Q: The target is a STAS/SEC14 domain-containing protein from Pontibacter.

Target sequence: MVLFKSRNFTVDLPDGRQWVCVSCNALPDFKEFKEGLMNALDYVRTGRLNFWLFDLRAIDELKEEEETWLQVQFFPQLMMLGRENYIALVVSEACYERMLQEVGAYGLKSYNSFIIIDTFCHVPEAEAWLRFHQSNPVE

Starting minibinder sequence: SEKERKLTLKLKKEFKEKSKKVQTLEEFQELALEIALKAGGNKYIFRGALDRKDLREVVDRVFRNQ

Structure prediction before any mutation:
Amino acid sequence: MVLFKSRNFTVDLPDGRQWVCVSCNALPDFKEFKEGLMNALDYVRTGRLNFWLFDLRAIDELKEEEETWLQVQFFPQLMMLGRENYIALVVSEACYERMLQEVGAYGLKSYNSFIIIDTFCHVPEAEAWLRFHQSNPVE
Amino acid sequence: SEKERKLTLKLKKEFKEKSKKVQTLEEFQELALEIALKAGGNKYIFRGALDRKDLREVVDRVFRNQ
């Protein structure tokens, strides 16, 4: 099911998968980024879905304004869903290695009560991580 | 760096104090923006400033008020 699609930015829920997939072929503009993520938030708010895959391999990093909006506007709304939200972030191998050197393996993870992020450089490993947490809820 | 660590600790204290007054989602987003701007766009400083316990208390309070 497609929740948003533009030339560079797709937000969908692939058949047979229980996570929202957010993918960028190139840097999306800010309006498209917000619209796609707000469509996904509206969907998961009613559908009890709390797993996300962000496939950023083609861009590695969001623009600063998109990152700030994500942290400041989007994540607080996701937290209000009252459940743990798991986000698998996928970046290029080069980006992954650089991030490991800069912040270490534990720095690539984010663990609070509501938003749980881990970082990968291959989609199959990210998907395995999501399936693991679907089958083995922490609490 | 030491400079980044000192800033994170300062913002963590600021978040703890100001978050006690947050009652609504809009107020939470406003405080988060204030902290993010003071972190200079550094997402690791920002994330470090949002103490796990203080964040839990804010979210639970705002959730109850919805």

A: Every structure and binding effect discussed here is a computed prediction, not a measurement.

Q: For the first trial, how would you summarise the effect of the binder swaps L25I/F28L?

A: Greatly reduced binding is predicted. In the starting design, both positions lie on the binder's second helix: L25 rests on target P76, and F28 covers target P76, M79 and M80. The variant cannot be placed reliably. Both swaps stay hydrophobic, so shape or size may matter, but neither can be blamed alone. The start remains the running best.

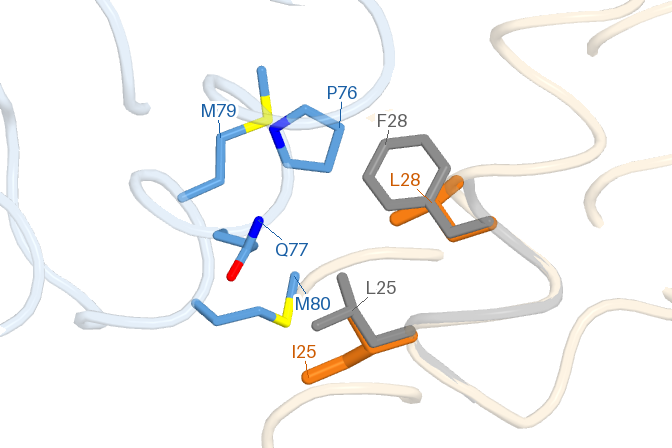
L25I/F28L is laid onto the earlier pose near target P76, Q77, M79 and M80, with old side chains gray, new ones orange and target residues blue. In every panel, a dashed line is a polar contact in that particular model; the text follows the consensus of the predictions, so the two can differ.

Q: What does R47K/L55F do?

A: A steep predicted decline. R47, on the binder's third helix, starts with a salt bridge to target E67, while binder L55, on the fourth, sits against target M79 and N112. Lysine keeps the charge and phenylalanine adds bulk, but without a dependable model of the complex, the cause stays open.

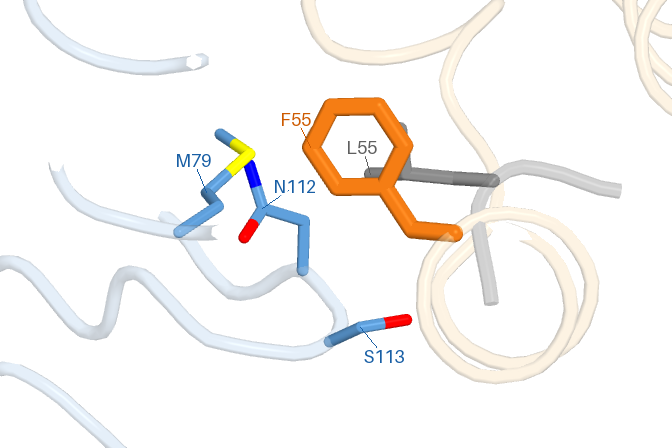
L55F is shown with target M79, N112 and S113.

Q: Is binding gained or reduced with R56Y?

A: Reduced, and sharply, in the prediction. R56 on the binder's fourth helix lies along target loop residues S113 and F114. The variant has no convincing placement; perhaps a rigid ring cannot follow this loop as a flexible, charged arginine does.

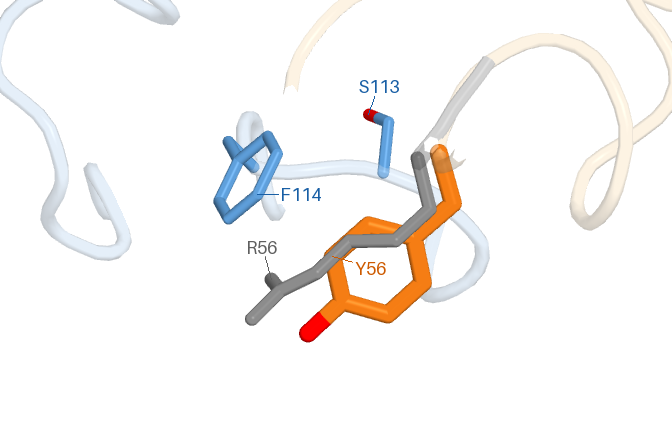
R56Y is shown with target S113 and F114.

Q: What consequence does L55N have?

A: Predicted binding becomes much weaker. Asparagine gives up leucine's contact with target M79 and only grazes N112. Binder F28 also loses target M80, and binder Q29 stops packing against target Q73. A polar amide is probably a poor partner for the greasy methionine.

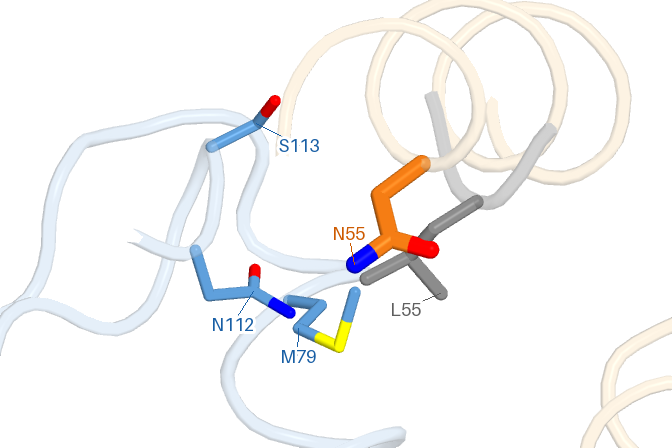
L55N appears beside target M79, N112 and S113.

Q: Does F28M strengthen the binder's hold?

A: No, modelled binding gets far weaker, and no clear docking emerges. Methionine is hydrophobic but lacks the broad, rigid face that phenylalanine lays over target P76, M79 and M80. The patch seems to prefer the ring, which would also fit the trial containing F28L.

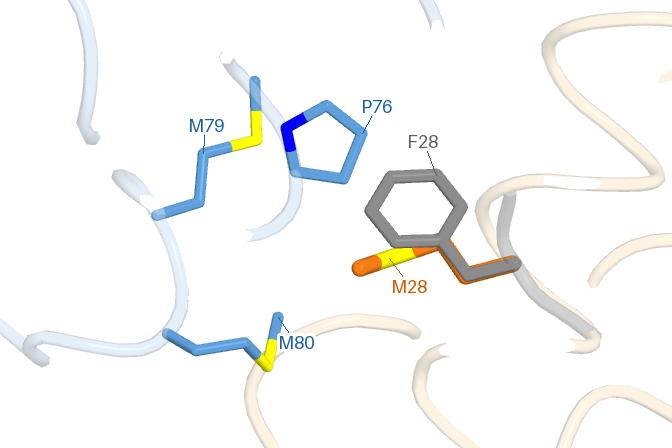
F28M is overlaid on the earlier pose beside target P76, M79 and M80.

Q: Would L25A/R52K strengthen the grip?

A: No, it is expected to weaken the grip greatly. Alanine shortens the side chain that meets target P76, and lysine replaces a fourth-helix arginine that only brushes target Y111 and S113. The variant's placement is uncertain, and the swaps' effects cannot be separated.

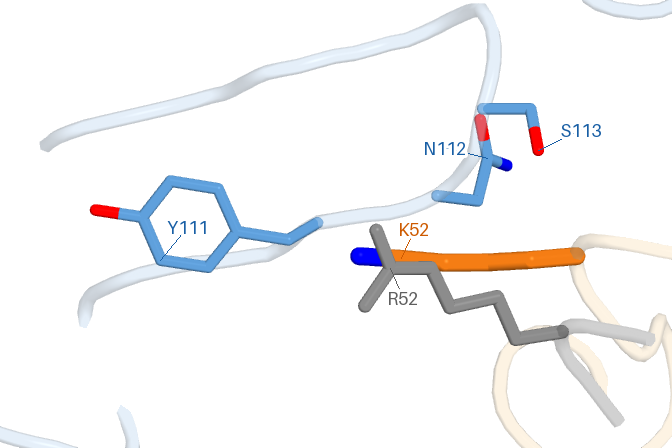
R52K is shown with target Y111, N112 and S113.

Q: How would you sum up Q29F?

A: Much lower predicted binding. Q29, on the binder's second helix, hydrogen-bonds to the backbone and side chain of target Q73 and leans on target P76. Phenylalanine's side chain cannot make those bonds, which may be why the variant finds no reliable position.

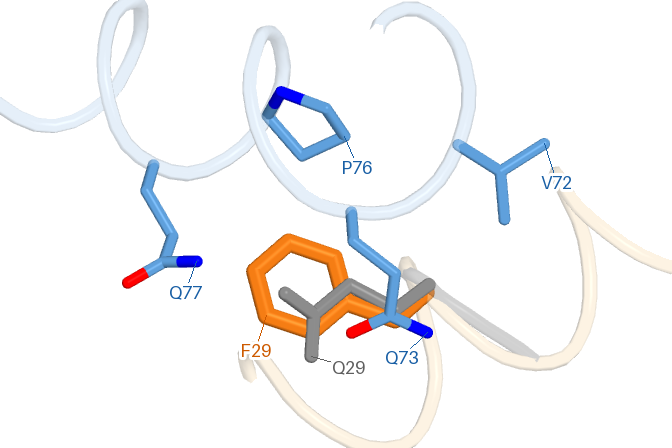
Q29F is overlaid on the earlier pose near target V72, Q73, P76 and Q77.

Q: Briefly, what is the effect of Y44L?

A: A large computed decline. Y44, on the binder's third helix, touches target V103. Leucine keeps that contact and adds target G107, while binder R52 gains a backbone hydrogen bond to target S113. These contacts do not explain the loss.

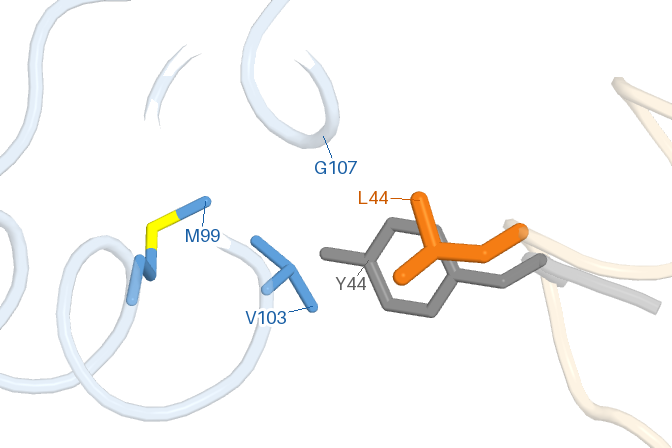
Y44L appears beside target M99, V103 and G107.

Q: Is binding gained or reduced with A32W?

A: Heavily reduced, by prediction. A32, on the binder's second helix, sits against target V72. Tryptophan also reaches target P76 and M79 and hydrogen-bonds to the backbone of Q71, and binder R52 and F63 pick up contacts. However, binder L25 leaves target P76, and binder Q29 loses its hydrogen bonds to target Q73. The bulky ring seems to gain its contacts by displacing more useful ones.

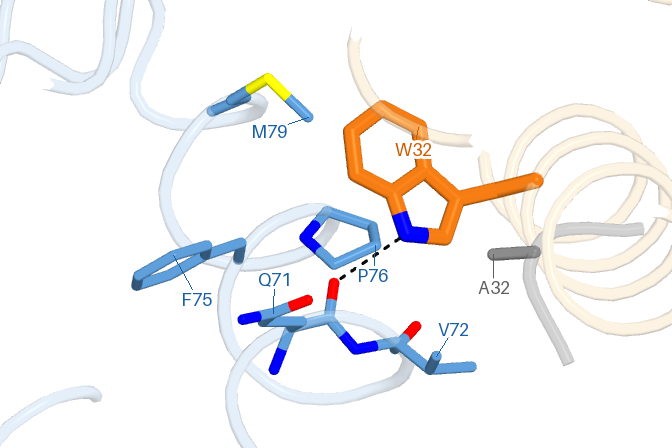
A32W is shown with target Q71, V72, F75, P76 and M79.

Q: What does L25M do to binding?

A: Binding is predicted to become far weaker, so the start is still the running best. No trustworthy complex emerges. Leucine's branched shape may suit target P76 better than a longer, more flexible methionine does.

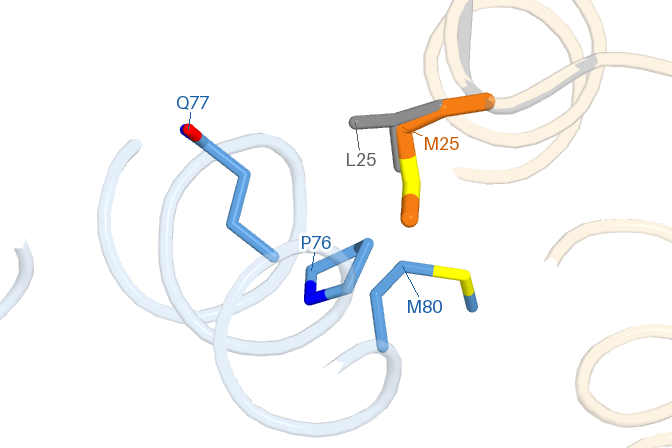
L25M is overlaid on the earlier pose near target P76, Q77 and M80.

Q: Does R52D strengthen the hold?

A: Yes, it greatly strengthens predicted binding and becomes the running best. Where arginine only skims target Y111 and S113, aspartate settles against N112 and S113 and hydrogen-bonds to the serine's backbone and side chain. Binder L55 also gains target F114. A short carboxylate can accept bonds from both a backbone amide and a hydroxyl, which plausibly secures the fourth helix against this loop.

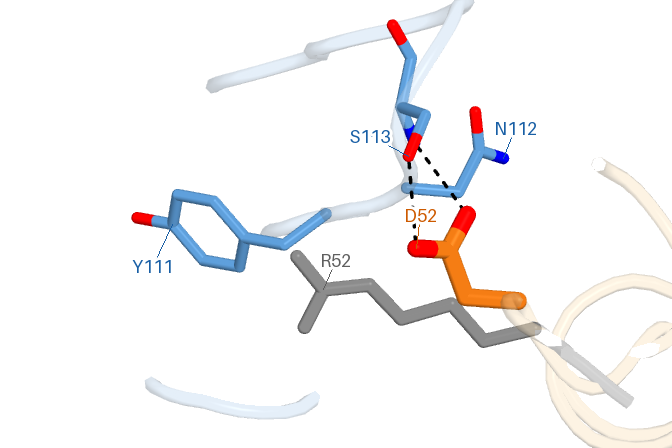
R52D appears beside target Y111, N112 and S113.

Q: Would D52S tighten that design's grip?

A: No, the modelled grip weakens greatly, so D52 stays. Serine loses aspartate's hydrogen bonds and hardly reaches target S113, and binder R56 loses its contact there too. Being small and polar is apparently not enough.

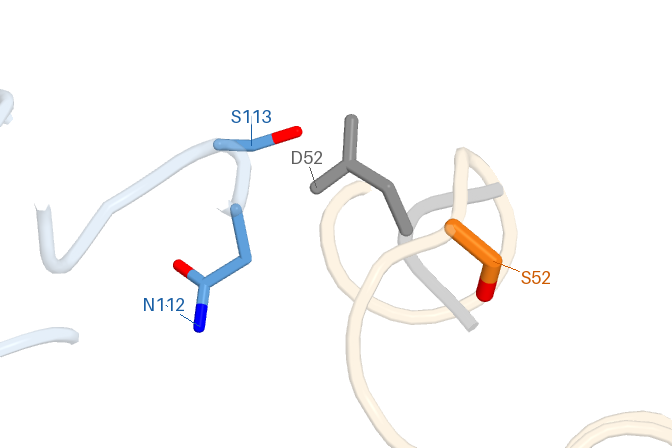
D52S is shown with target N112 and S113.

Q: How would you summarise Y44Q/R47H?

A: Reduced binding is predicted, and the pair is dropped. Glutamine retains little of tyrosine's contact with target V103. Binder R47 is only loosely engaged in the running best, whereas histidine hydrogen-bonds to target Q71 and meets K109 and Y111. Other contacts shift: binder D52 trades its bond to the backbone of target S113 for one to N112, and binder F28 and F46 lose target M80 and Q71, respectively. The losses may outweigh the gains, but neither swap is isolated.

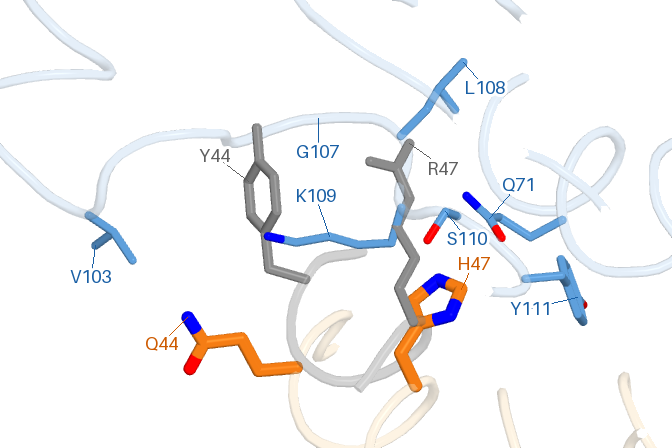
Y44Q/R47H is shown with target Q71, V103 and the stretch from G107 to Y111.

Q: In a word or two, what about Y44M/D52N?

A: A sharp predicted decline. Methionine loses target V103 and finds no lasting partner. Asparagine keeps target N112 but lacks the bonds to S113, while binder L55 lets go of target F114 and binder R56 of target S113. Either swap could be responsible, since single changes away from Y44 and D52 also fare badly.

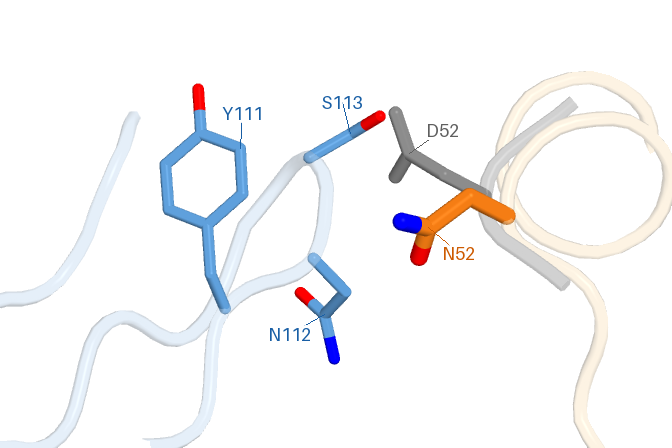
D52N appears beside target Y111, N112 and S113.

Q: Is binding gained or reduced with R47W?

A: Neither; predicted binding is about unchanged, and the swap is not kept. Arginine only grazes target E67, Q71, S110 and I117, while tryptophan lies against the hydrophobic F75, M79 and I115. Binder A32 and K43 lose target V72 and E67, respectively, which may cancel the benefit.

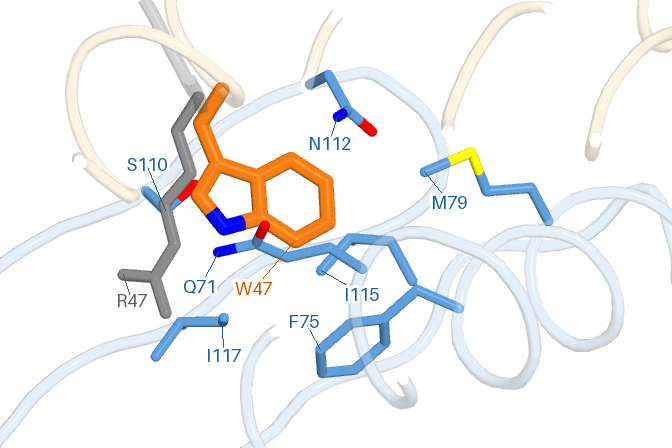
R47W is shown with target residues including Q71, F75, M79 and I115.

Q: What consequence does F63R have?

A: Computed binding becomes stronger, and R63 joins D52 in the running best. Near the end of the binder's fourth helix, phenylalanine scarcely reaches target M80. Arginine rests against target M80 and G82 and hydrogen-bonds to the backbone of M80. Its long stem and polar tip probably suit a spot where a target helix ends and backbone carbonyls become available.

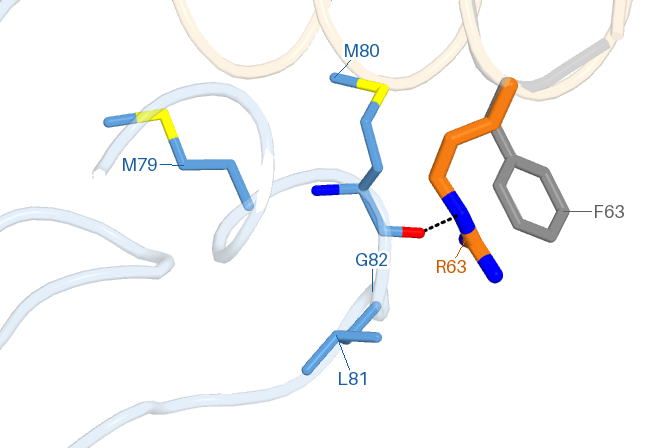
F63R appears beside target M79, M80, L81 and G82.

Q: Does L55F/R56F strengthen the hold?

A: No, predicted binding gets much weaker, and neither swap is kept. Binder F55 meets target M79, N112 and F114, as leucine does. Binder F56 keeps target F114 but loses arginine's packing and hydrogen bond with S113. On the second helix, binder F28 loses target M79, and binder Q29 its packing against target Q73. The lost bond, crowding by the rings, or both may be responsible.

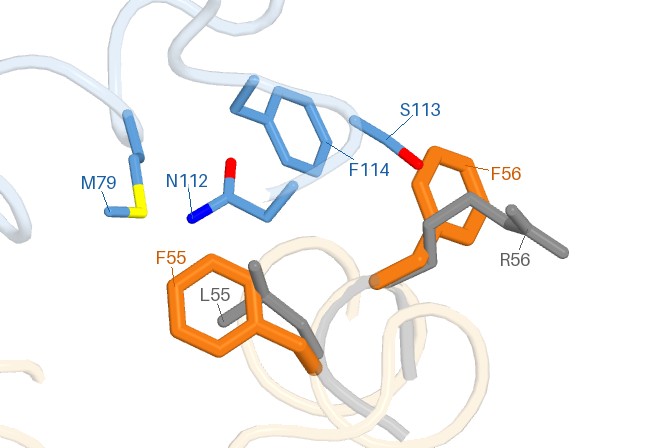
L55F/R56F is shown with target M79, N112, S113 and F114.

Q: Would A36Y/R47W strengthen the grip?

A: Yes, it strengthens modelled binding, and both swaps enter the running best. A36, on the binder's second helix, hardly reaches target V72, whereas tyrosine covers T68, Q71 and V72. Binder R47 has a salt bridge to target E67 in the preceding design; tryptophan exchanges it for a hydrogen bond to target Q71 and packing across F75, S110, Y111, I115 and I117. Binder L25 also gains target Q77. The neutral result for R47W alone suggests that the tyrosine matters, but A36Y is never tried by itself.

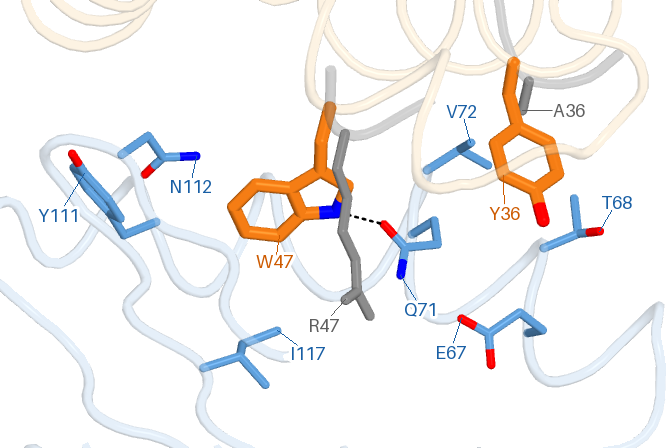
A36Y/R47W is shown with target residues including E67, T68, Q71, V72, Y111 and I117.

Q: How would you sum up W47S/V62I?

A: Essentially unaltered binding is predicted, so the running best stands. Serine keeps none of tryptophan's steady contacts, and binder L25 loses target Q77. On the fourth helix, isoleucine touches target M80 just as valine does. Binder W47 may contribute less than its broad contact suggests, unless V62I makes up the difference.

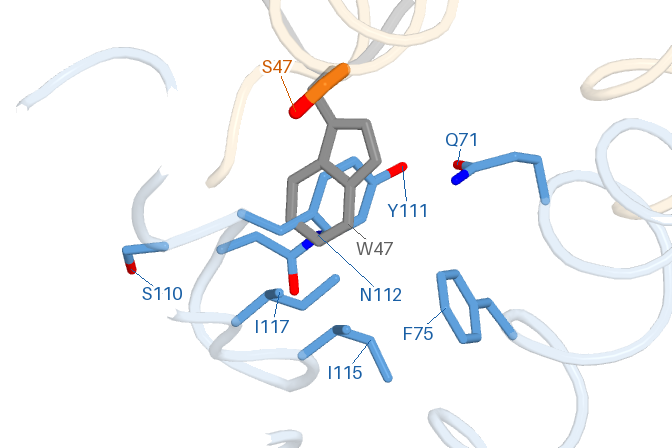
W47S appears beside target residues including Q71, F75, Y111, I115 and I117.

Q: Which design is best overall?

A: The one carrying A36Y/R47W/R52D/F63R. It is predicted to bind far better than the start, and its interface is modelled with confidence.

Final sequence: SEKERKLTLKLKKEFKEKSKKVQTLEEFQELALEIYLKAGGNKYIFWGALDDKDLREVVDRVRRNQ

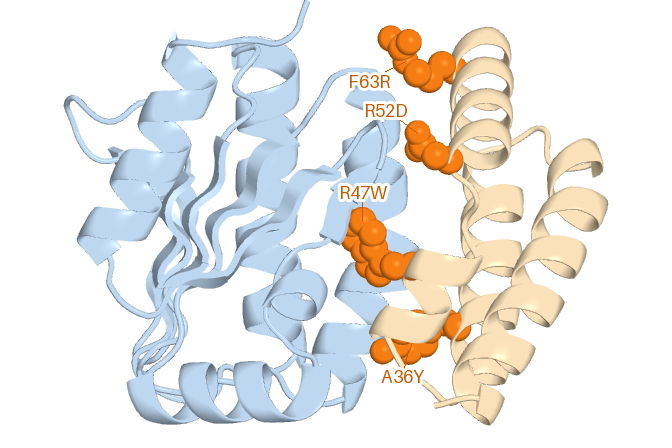
The whole final complex shows the target in pale blue and the binder in pale orange, with side chains that differ from the start as orange spheres.

Q: What does this target want from a binder?

A: The predictions favor a closely fitted hydrophobic centre with hydrogen bonds around it. Binder L25, F28 and L55, alongside V59 and V62, cover the target patch formed by P76, M79, M80 and F114. Leucine is preferred at 25 and 55, and phenylalanine at 28, among the residues tried.

Around that centre, they favor polar side chains that reach the target's backbone: binder Q29 at target Q73, binder D52 at target S113, and binder R63 at target M80. Aspartate at 52 gives the clearest single gain, and binder R56 engages the same loop.

They also favor keeping alanine at binder position 32 and tyrosine at 44, although the contacts do not show why that tyrosine matters. Binder Y36 and W47 help as a pair around target Q71, yet position 47 appears fairly tolerant.

The predictions argue against methionine at binder positions 25 and 28, a ring in place of the polar side chains at 29 and 56, tryptophan at 32, leucine at 44, serine at 52 and asparagine at 55. Extra contact is a poor guide by itself, so check what a new side chain displaces as well as what it touches.